The starting design is a 122-residue nanobody (VHH) set against a helix and the adjoining loop and strand of its target, a 3-oxoacyl-[acyl-carrier-protein] reductase from Mycena. All the structures and binding outcomes here come from computation, not from measurement.

Target sequence, which may be just one domain of the protein: MPKGIALITGAAQGLGKAIALRLADDGFDVALNDLPAQADKLLEVVGEIKAKGRLSSSHLADVTVEEQVSAMITEVVQVYDGIDVMIANAGGGQVGQTYGHVGD

Starting nanobody: QVQLVESGGGSVQPGGSLRLSCVVSGYTSSIYVMGWFRQVPGKGLEWVSGIILSRDTAYYADSVKGRFTISQDNAKNTVYLQMNSLKPEDTAMYYCAASYTDVTSERGYDYWGKGTQVTVSS

Modelled complex:
């Protein structure tokens, strides 16, 4: 059983990647977002998290487009049955944390 | 189609050693991560160890650190789990599993072996 489910935006590299890997070390399953152009790097982060024994997935979306964010959140909730932590890292280095509901 | 075949299980006394092998066959060029999991009857799967094949980077569950070593032989498409200082609580069915780098949105491992039994008893 994971400690929780996290969604990290801008997770293919930099601060977003570091946060994602630390959450995996802390026992979270981690859904990862970045732009389509970062797909290969994002998959490498997915692999690192899986190799650490956690579940992970990649979700390509432009977080500046509301419709794509809504679709991504719906998809993540369906895959993991909820989101406990959301780190909005994309788009300029701001980091936020939002708890989602636990879906059943 | 990818197939994973485990071998090397058996019975051993506490303190003994076993080496498990996982041979990968079929289409393997995109496999990025392999892992070992174990299951005691009536309990869920427990992650034991994982390895990132391209980097040869290994990770371990706390319960096995210092006793188990995961390694690979790329020439043989084989991943190993060297199990030392075995304890009765290591008794389980051991599975290898593989995840592709090109399978997006899949949260877990894509392919699983049938398992090999490890029994540690006096």
């Amino acid at each position: 059983m994971p400690k929780g489910i996290a969604l990290i935006t801008g997770a293919a590299q930099g601060l977003g990647k570091a946060i994602a890997l630390r959450l995996a070390d802390d026992g979270f399953d981690v859904a990862l977002n970045d732009l389509p152009a970062q797909a290969d790097k994002l998959l490498e982060v997915v692999g690192e998290i899986k190799a650490k024994g956690r579940l992970s997935s990649s979700h390509l979306a432009d977080v500046t487009v509301e419709e794509q964010v809504s679709a991504m959140i719906t998809e993540v909730v369906q895959v993991y049955d909820g989101i406990d932590v959301m780190i909005a890292n994309a788009g300029g280095g701001q980091v936020g944390q939002t708890y989602g509901h636990v879906g059943d | 189609q990818v197939q994973l075949v485990e071998s090397g299980g058996g019975s051993v006394q506490p303190g003994g050693s076993l080496r498990l092998s996982c041979v990968v066959s079929g289409y393997t060029s995109s496999i990025y991560v392999m892992g070992w999991f174990r299951q005691v009857p009536g309990k869920g799967l427990e992650w034991v160890s994982g390895i990132i094949l391209s980097r040869d980077t290994a990770y371990y569950a706390d319960s096995v650190k210092g006793r188990f070593t995961i390694s690979q032989d790329n020439a043989k498409n084989t991943v190993y789990l060297q199990m030392n200082s075995l304890k009765p609580e290591d008794t389980a069915m051991y599975y290898c599993a593989a995840s592709y780098t090109d399978v997006t949105s899949e949260r877990g491992y894509d392919y699983w072996g049938k398992g090999t039994q490890v029994t540690v008893s006096s």

Numbering runs sequentially along each chain, not by an antibody scheme. The binder's Y32 and V33 in CDR1, I52 and Y59 in CDR2, and framework W47 cover the target from G47 to G53, while its R55 pairs with target E44 and E48. In CDR3, S99, E106, G108 and Y109 all hydrogen-bond with target K50, and R107 reaches across to target L55, S56, V79 and Y80. Each mutant below is made from the best design at that point, which I call the parent.

## Mutant 1: S105D

Binder S105, in CDR3, only grazes target S57, S58 and E75. The predicted effect of S105D on binding, judged against the parent, is a large reduction. The mutant has no reliable pose, so there are no new contacts to inspect. A carboxylate near target E75 may be repelled, which would make even this marginal position sensitive to charge.

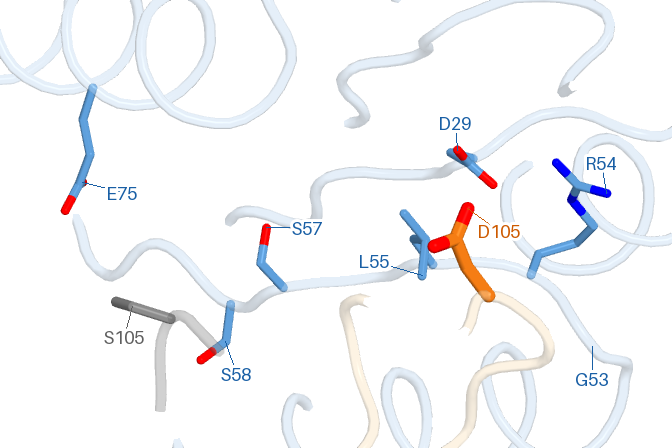
S105D laid onto the parent's pose, with the old side chain in gray, the new one in orange, and target residues including S57, S58 and E75 in blue. In every panel, a dashed line is a polar contact in that particular model; the text counts only contacts that most of the models share.

## Mutant 2: V33S

In CDR1, V33 rests against G47, K50 and A51 of the target helix. The V33S mutant's predicted engagement with the target fades sharply, and no convincing placement emerges. Glycine and alanine leave a flat, nonpolar patch on a helix, and a small, polar serine probably covers it much less well than valine.

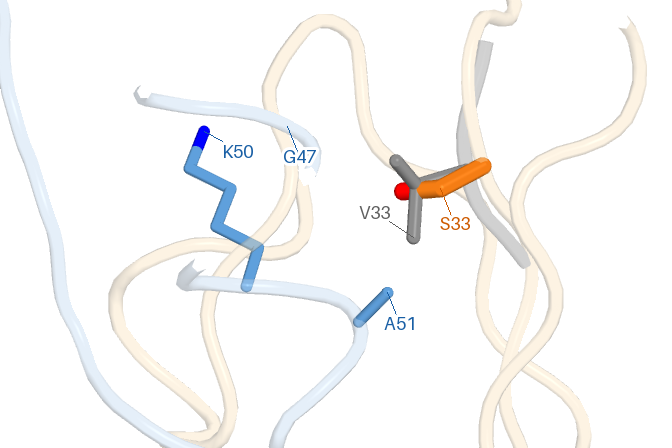
V33S overlaid on the parent's pose, beside target G47, K50 and A51.

## Mutant 3: Y59L

The ring of Y59, in CDR2, lies against target A51 and K52. Carrying Y59L, the binder is predicted to be severely impaired relative to the parent. Its position on the target becomes uncertain. Leucine is hydrophobic, but its branched shape may be a poor substitute for a broad, flat ring.

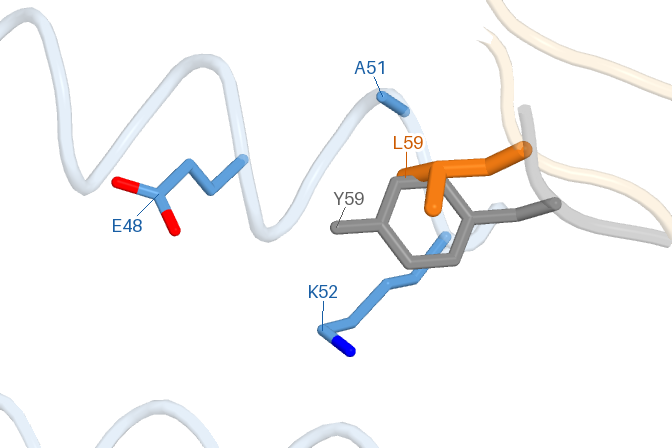
Y59L with target E48, A51 and K52.

## Mutant 4: R55T

R55, also in CDR2, forms salt bridges with target E44 and E48 while sitting near the positive charge of target K17. The computed affinity of R55T comes out ahead of the parent's, so this becomes the new parent.

The threonine makes no lasting contact with the target. Perhaps repulsion from K17, plus the cost of desolvating and immobilizing an arginine, outweighs the salt bridges. Exposed ion pairs often contribute less than their appearance suggests.

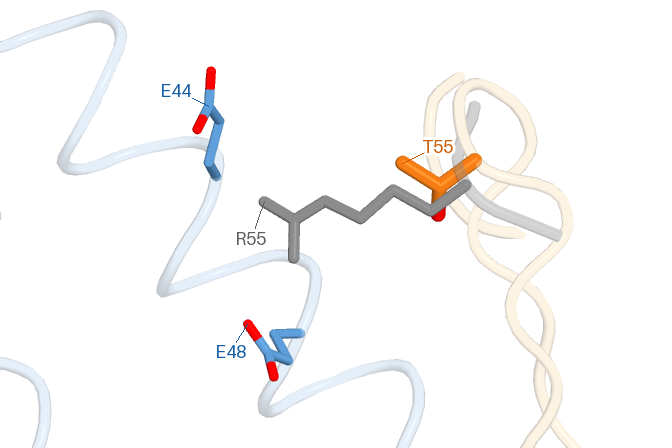
R55T with target E44 and E48.

## Mutant 5: V33A

In the R55T parent, binder V33 covers target G47 and A51. In the V33A mutant, modelled recognition of the target is far poorer than in the parent, with no dependable pose. Alanine adds no polar group, so the hydroxyl alone is unlikely to explain the serine result. Both replacements remove valine's two methyl groups, which points to lost packing volume.

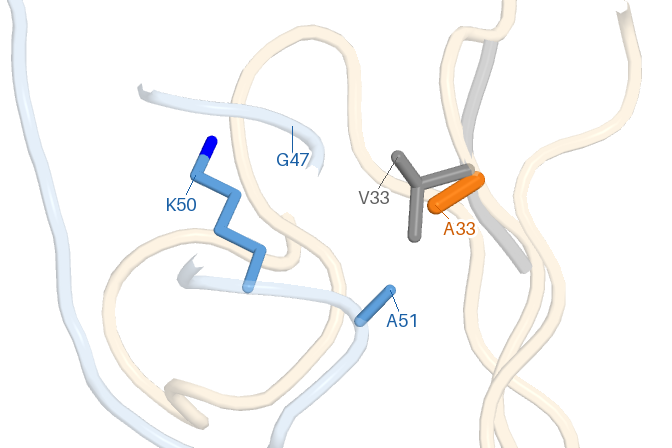
V33A superposed on the parent's pose, with target G47, K50 and A51.

## Mutant 6: Y59F

This mutation takes only the hydroxyl off binder Y59, which contacts target A51 and K52. Its predicted effect on binding is a reduction from the parent's level. Phenylalanine touches the same two residues, and the tyrosine has no identified hydrogen bond to the target, so the contacts don't explain the loss.

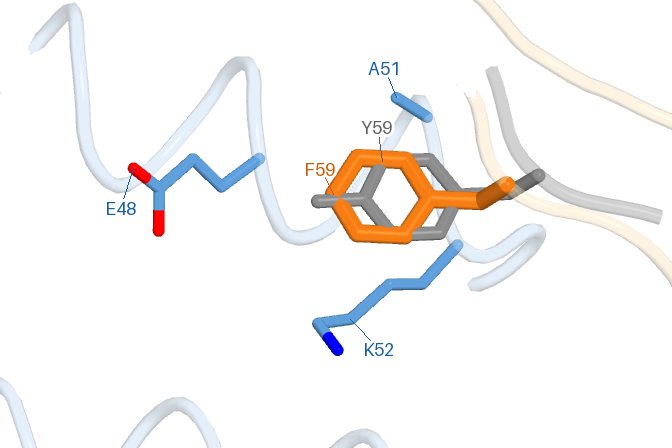
Y59F beside target E48, A51 and K52.

## Mutant 7: G108F

G108, in CDR3, hydrogen-bonds to target K50 through its backbone. With G108F, engagement with the target is expected to weaken relative to the parent. The phenylalanine keeps that bond and adds packing against target L55, but neighboring binder R107 loses its backbone hydrogen bond with target S56. Making room for the ring may shift the loop, costing more than the new contact returns.

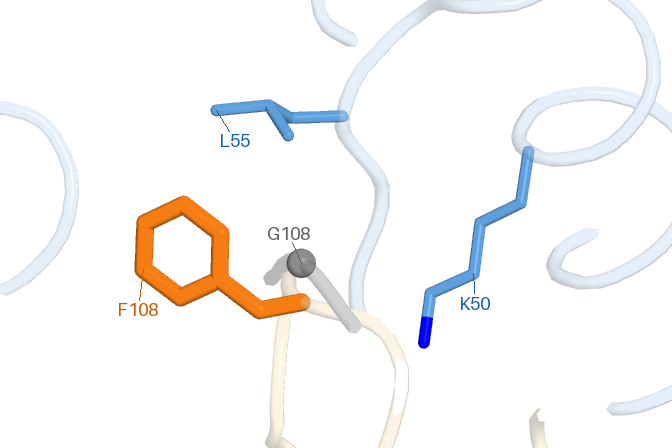
G108F with target K50 and L55.

## Mutant 8: Y59E

Here glutamate replaces the binder tyrosine that lies over target A51 and K52. Carrying Y59E, the nanobody is predicted to bind far more weakly than the parent, and it cannot be placed with confidence. A salt bridge to K52 is conceivable on paper, but losing the ring and putting a charge beside A51 probably matters more.

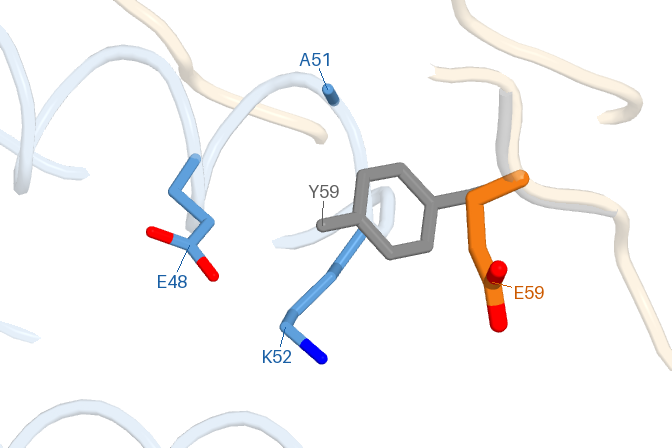
Y59E laid onto the parent's pose, near target E48, A51 and K52.

## Mutant 9: Y59H

Histidine puts a smaller, more polar ring where binder Y59 meets target A51 and K52. The predicted affinity of Y59H comes out behind the parent's. Both contacts persist and, as with phenylalanine, the drop is milder than with leucine or glutamate. An aromatic ring seems to preserve part of what tyrosine provides.

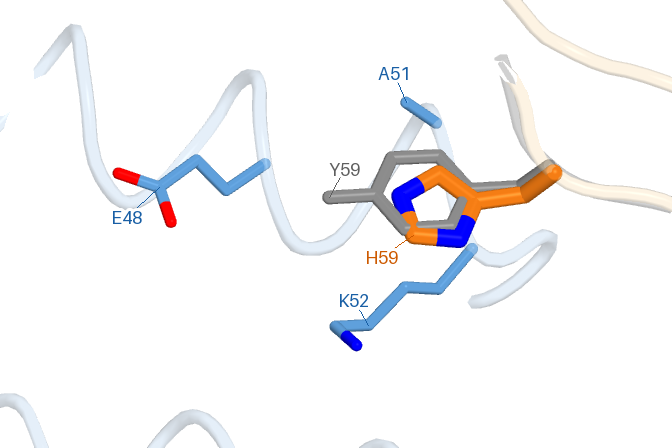
Y59H alongside target E48, A51 and K52.

## Mutant 10: Y59M

Methionine offers a flexible, nonpolar chain in place of the binder ring on target A51 and K52. In the Y59M mutant, computed recognition of the target is much poorer than in the parent, and no trustworthy pose results. Together with leucine, this suggests that the position needs a flat shape and that hydrophobicity alone is not enough.

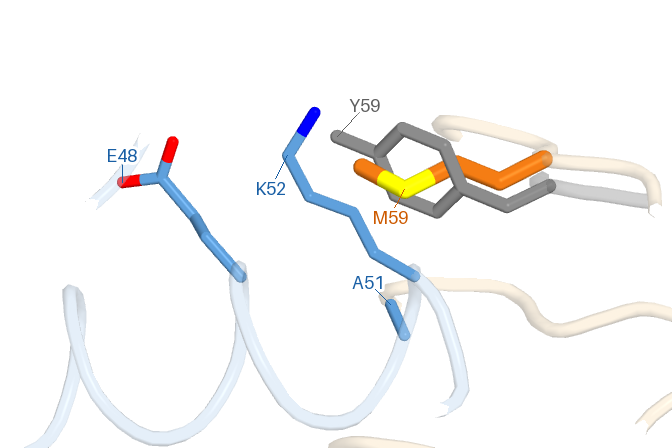
Y59M and target residues E48, A51 and K52.

## Mutant 11: R107P

R107, in CDR3, lies against target L55, V79 and Y80. It also makes a backbone-to-backbone hydrogen bond with target S56 and another hydrogen bond to the backbone of V79. Carrying R107P, the binder is improved over the parent in predicted binding, and R55T/R107P becomes the parent.

Proline gives up the bond to V79 but keeps all three packing partners and the S56 bond, which its carbonyl can still accept. Its compact, nonpolar ring plausibly suits this hydrophobic patch, and its restricted backbone may hold the loop closer to the bound shape.

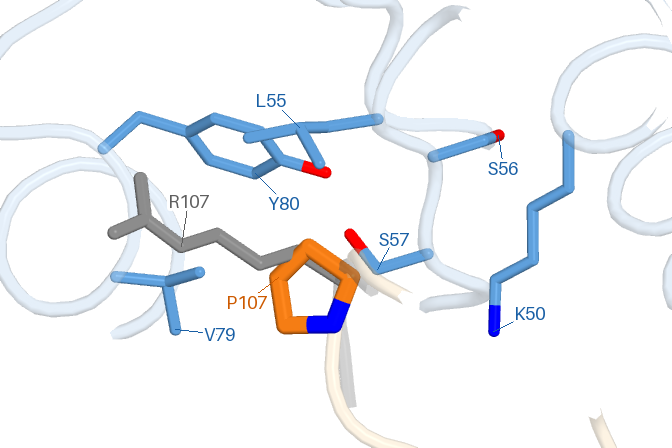
R107P among target K50, L55, S56, S57, V79 and Y80.

## Mutant 12: Y59K

Binder Y59 still sits on target A51 and K52 in the new parent. The modelled effect of Y59K on binding is a large reduction. The lysine reaches both residues but brings its positive charge close to K52. Repulsion may contribute, though acidic and neutral chains also fare badly here, so the missing ring is the likelier common cause.

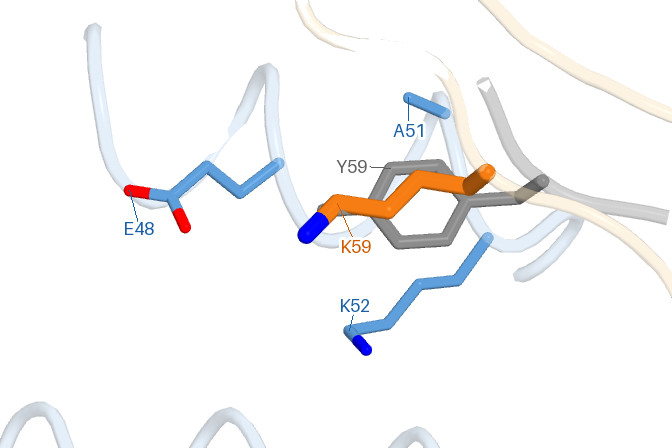
Y59K next to target E48, A51 and K52.

## Mutant 13: G108D

This adds an acidic side chain to binder G108, whose backbone bonds to target K50. The G108D mutant's predicted engagement falls far below the parent's. Aspartate retains the backbone bond and touches target L55, with no salt bridge to K50. Pressing a charge against leucine is probably costly, and since phenylalanine also loses ground, this spot may be best with no side chain.

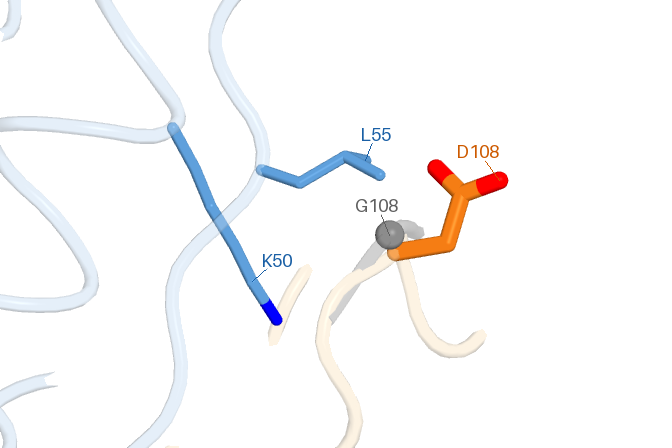
G108D beside target K50 and L55.

## Mutant 14: Y109F

Y109, in CDR3, leans on target K50 and hydrogen-bonds to its backbone. Carrying Y109F, the binder is about unchanged in predicted binding, and the parent keeps its tyrosine. Phenylalanine holds the packing without the hydrogen bond, and a contact between binder Y32 and target E44 also disappears. The ring apparently matters more here than the hydroxyl, whereas the same substitution at binder position 59 has a cost.

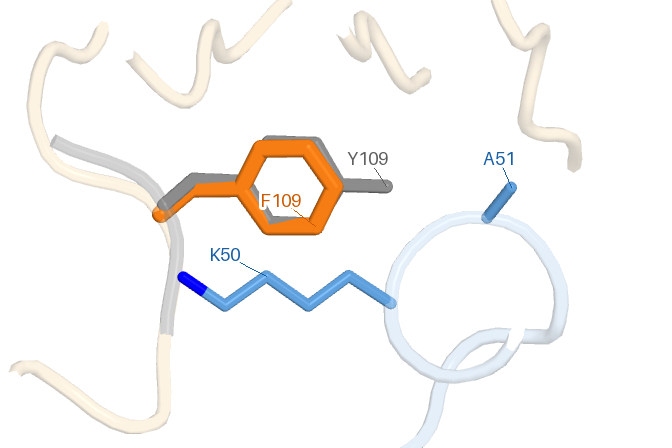
Y109F with target K50 and A51.

## Mutant 15: S99Y

S99, near the start of CDR3, makes a hydrogen bond to target K50. Set against the parent, the computed affinity of S99Y comes out ahead, making R55T/S99Y/R107P the parent.

The tyrosine trades that bond for one to the backbone of target L43, and it lies along target V46, G47 and K50. Because G47 has no side chain, a ring can approach the helix closely. Filling that space is the likely source of the gain, although the ring's share can't be separated from the hydroxyl's.

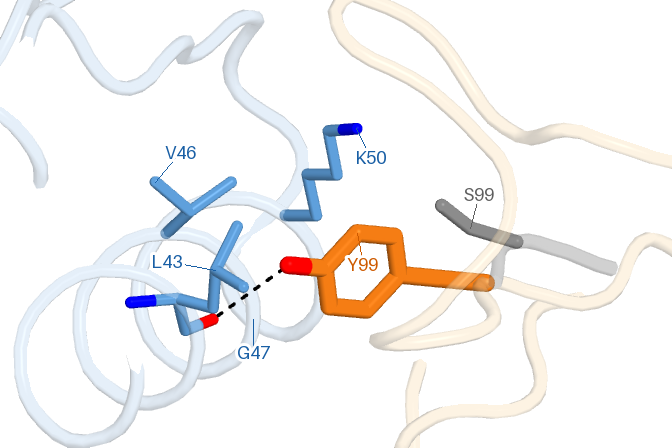
S99Y with target L43, V46, G47 and K50.

## Mutant 16: Y109D

Aspartate now replaces binder Y109, which packs against target K50 and bonds to its backbone. In the Y109D mutant, predicted recognition of the target is far poorer than in the parent.

The aspartate finds no stable contact. Binder D110 gains a salt bridge to K50, but binder E106 and G108 lose their backbone bonds to that lysine, and P107 loses its bond with target S56. Given that phenylalanine is tolerated, the ring probably braces this whole stretch of CDR3.

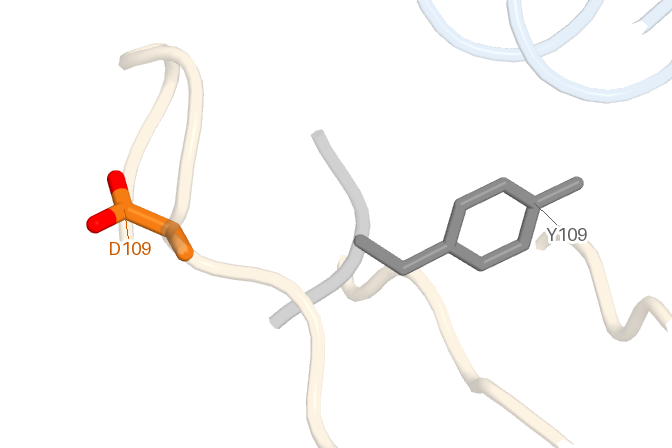
Y109D, with the parent laid onto the mutant's pose and no target residue near enough to draw.

## Mutant 17: G50M

The binder's G50, in CDR2, makes only glancing contact with target A51. Judged against the parent, the predicted effect of G50M on binding is a large reduction, so the glycine stays. Methionine does pack against A51, and the contacts alone don't account for the drop. One possibility is crowding, since binder V33, I52 and Y59 already surround that alanine.

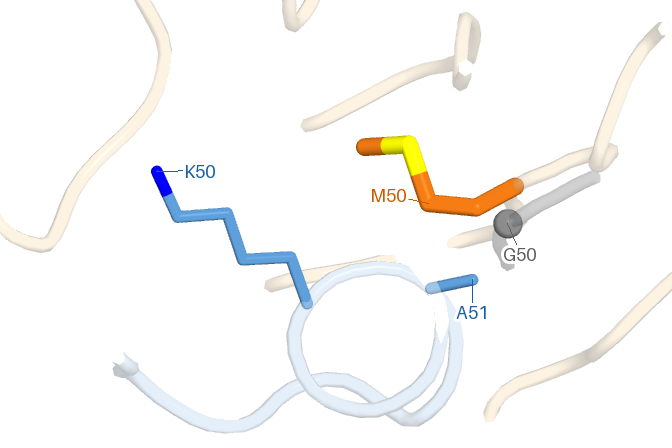
Binder mutation G50M with target K50 and A51.

## The resulting design and what the target favors

The best design is R55T/S99Y/R107P, which has a confidently modelled interface and is predicted to bind far better than the starting nanobody.

Final sequence: QVQLVESGGGSVQPGGSLRLSCVVSGYTSSIYVMGWFRQVPGKGLEWVSGIILSTDTAYYADSVKGRFTISQDNAKNTVYLQMNSLKPEDTAMYYCAAYYTDVTSEPGYDYWGKGTQVTVSS

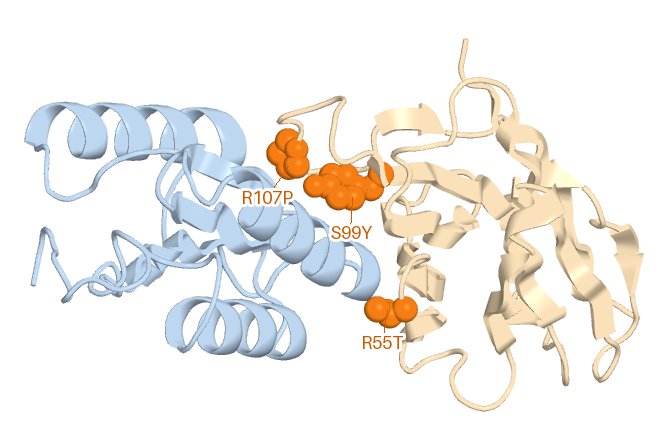
The whole final complex, with the target in pale blue, the binder in pale orange, and the side chains changed by R55T/S99Y/R107P as orange spheres.

The predictions favor a binder that fits closely over the small helix residues G47 and A51 of the target. That means valine rather than something smaller at binder position 33, tyrosine at 99, and tyrosine at 59, where the other rings tried lose ground and the nonaromatic replacements lose much more. Binder Y32, W47, I52 and T101 complete this surface, though their contributions are untested.

In CDR3, the predictions favor keeping the backbone hydrogen bonds from binder E106 and G108 to target K50, and from position 107 to target S56. Proline suits 107, against target L55, V79 and Y80. Glycine is preferred at 108, and either tyrosine or phenylalanine serves at 109. Over in CDR2, a neutral threonine at 55 is favored over arginine despite the lost salt bridges.

The changes to avoid, on these predictions, are bulk at binder glycines 50 and 108, aspartate at 105, 108 or 109, and either charge at 59. An added contact is not enough by itself: the one enlargement predicted to help, S99Y, lays a ring along the target helix while leaving the surrounding backbone hydrogen bonds in place.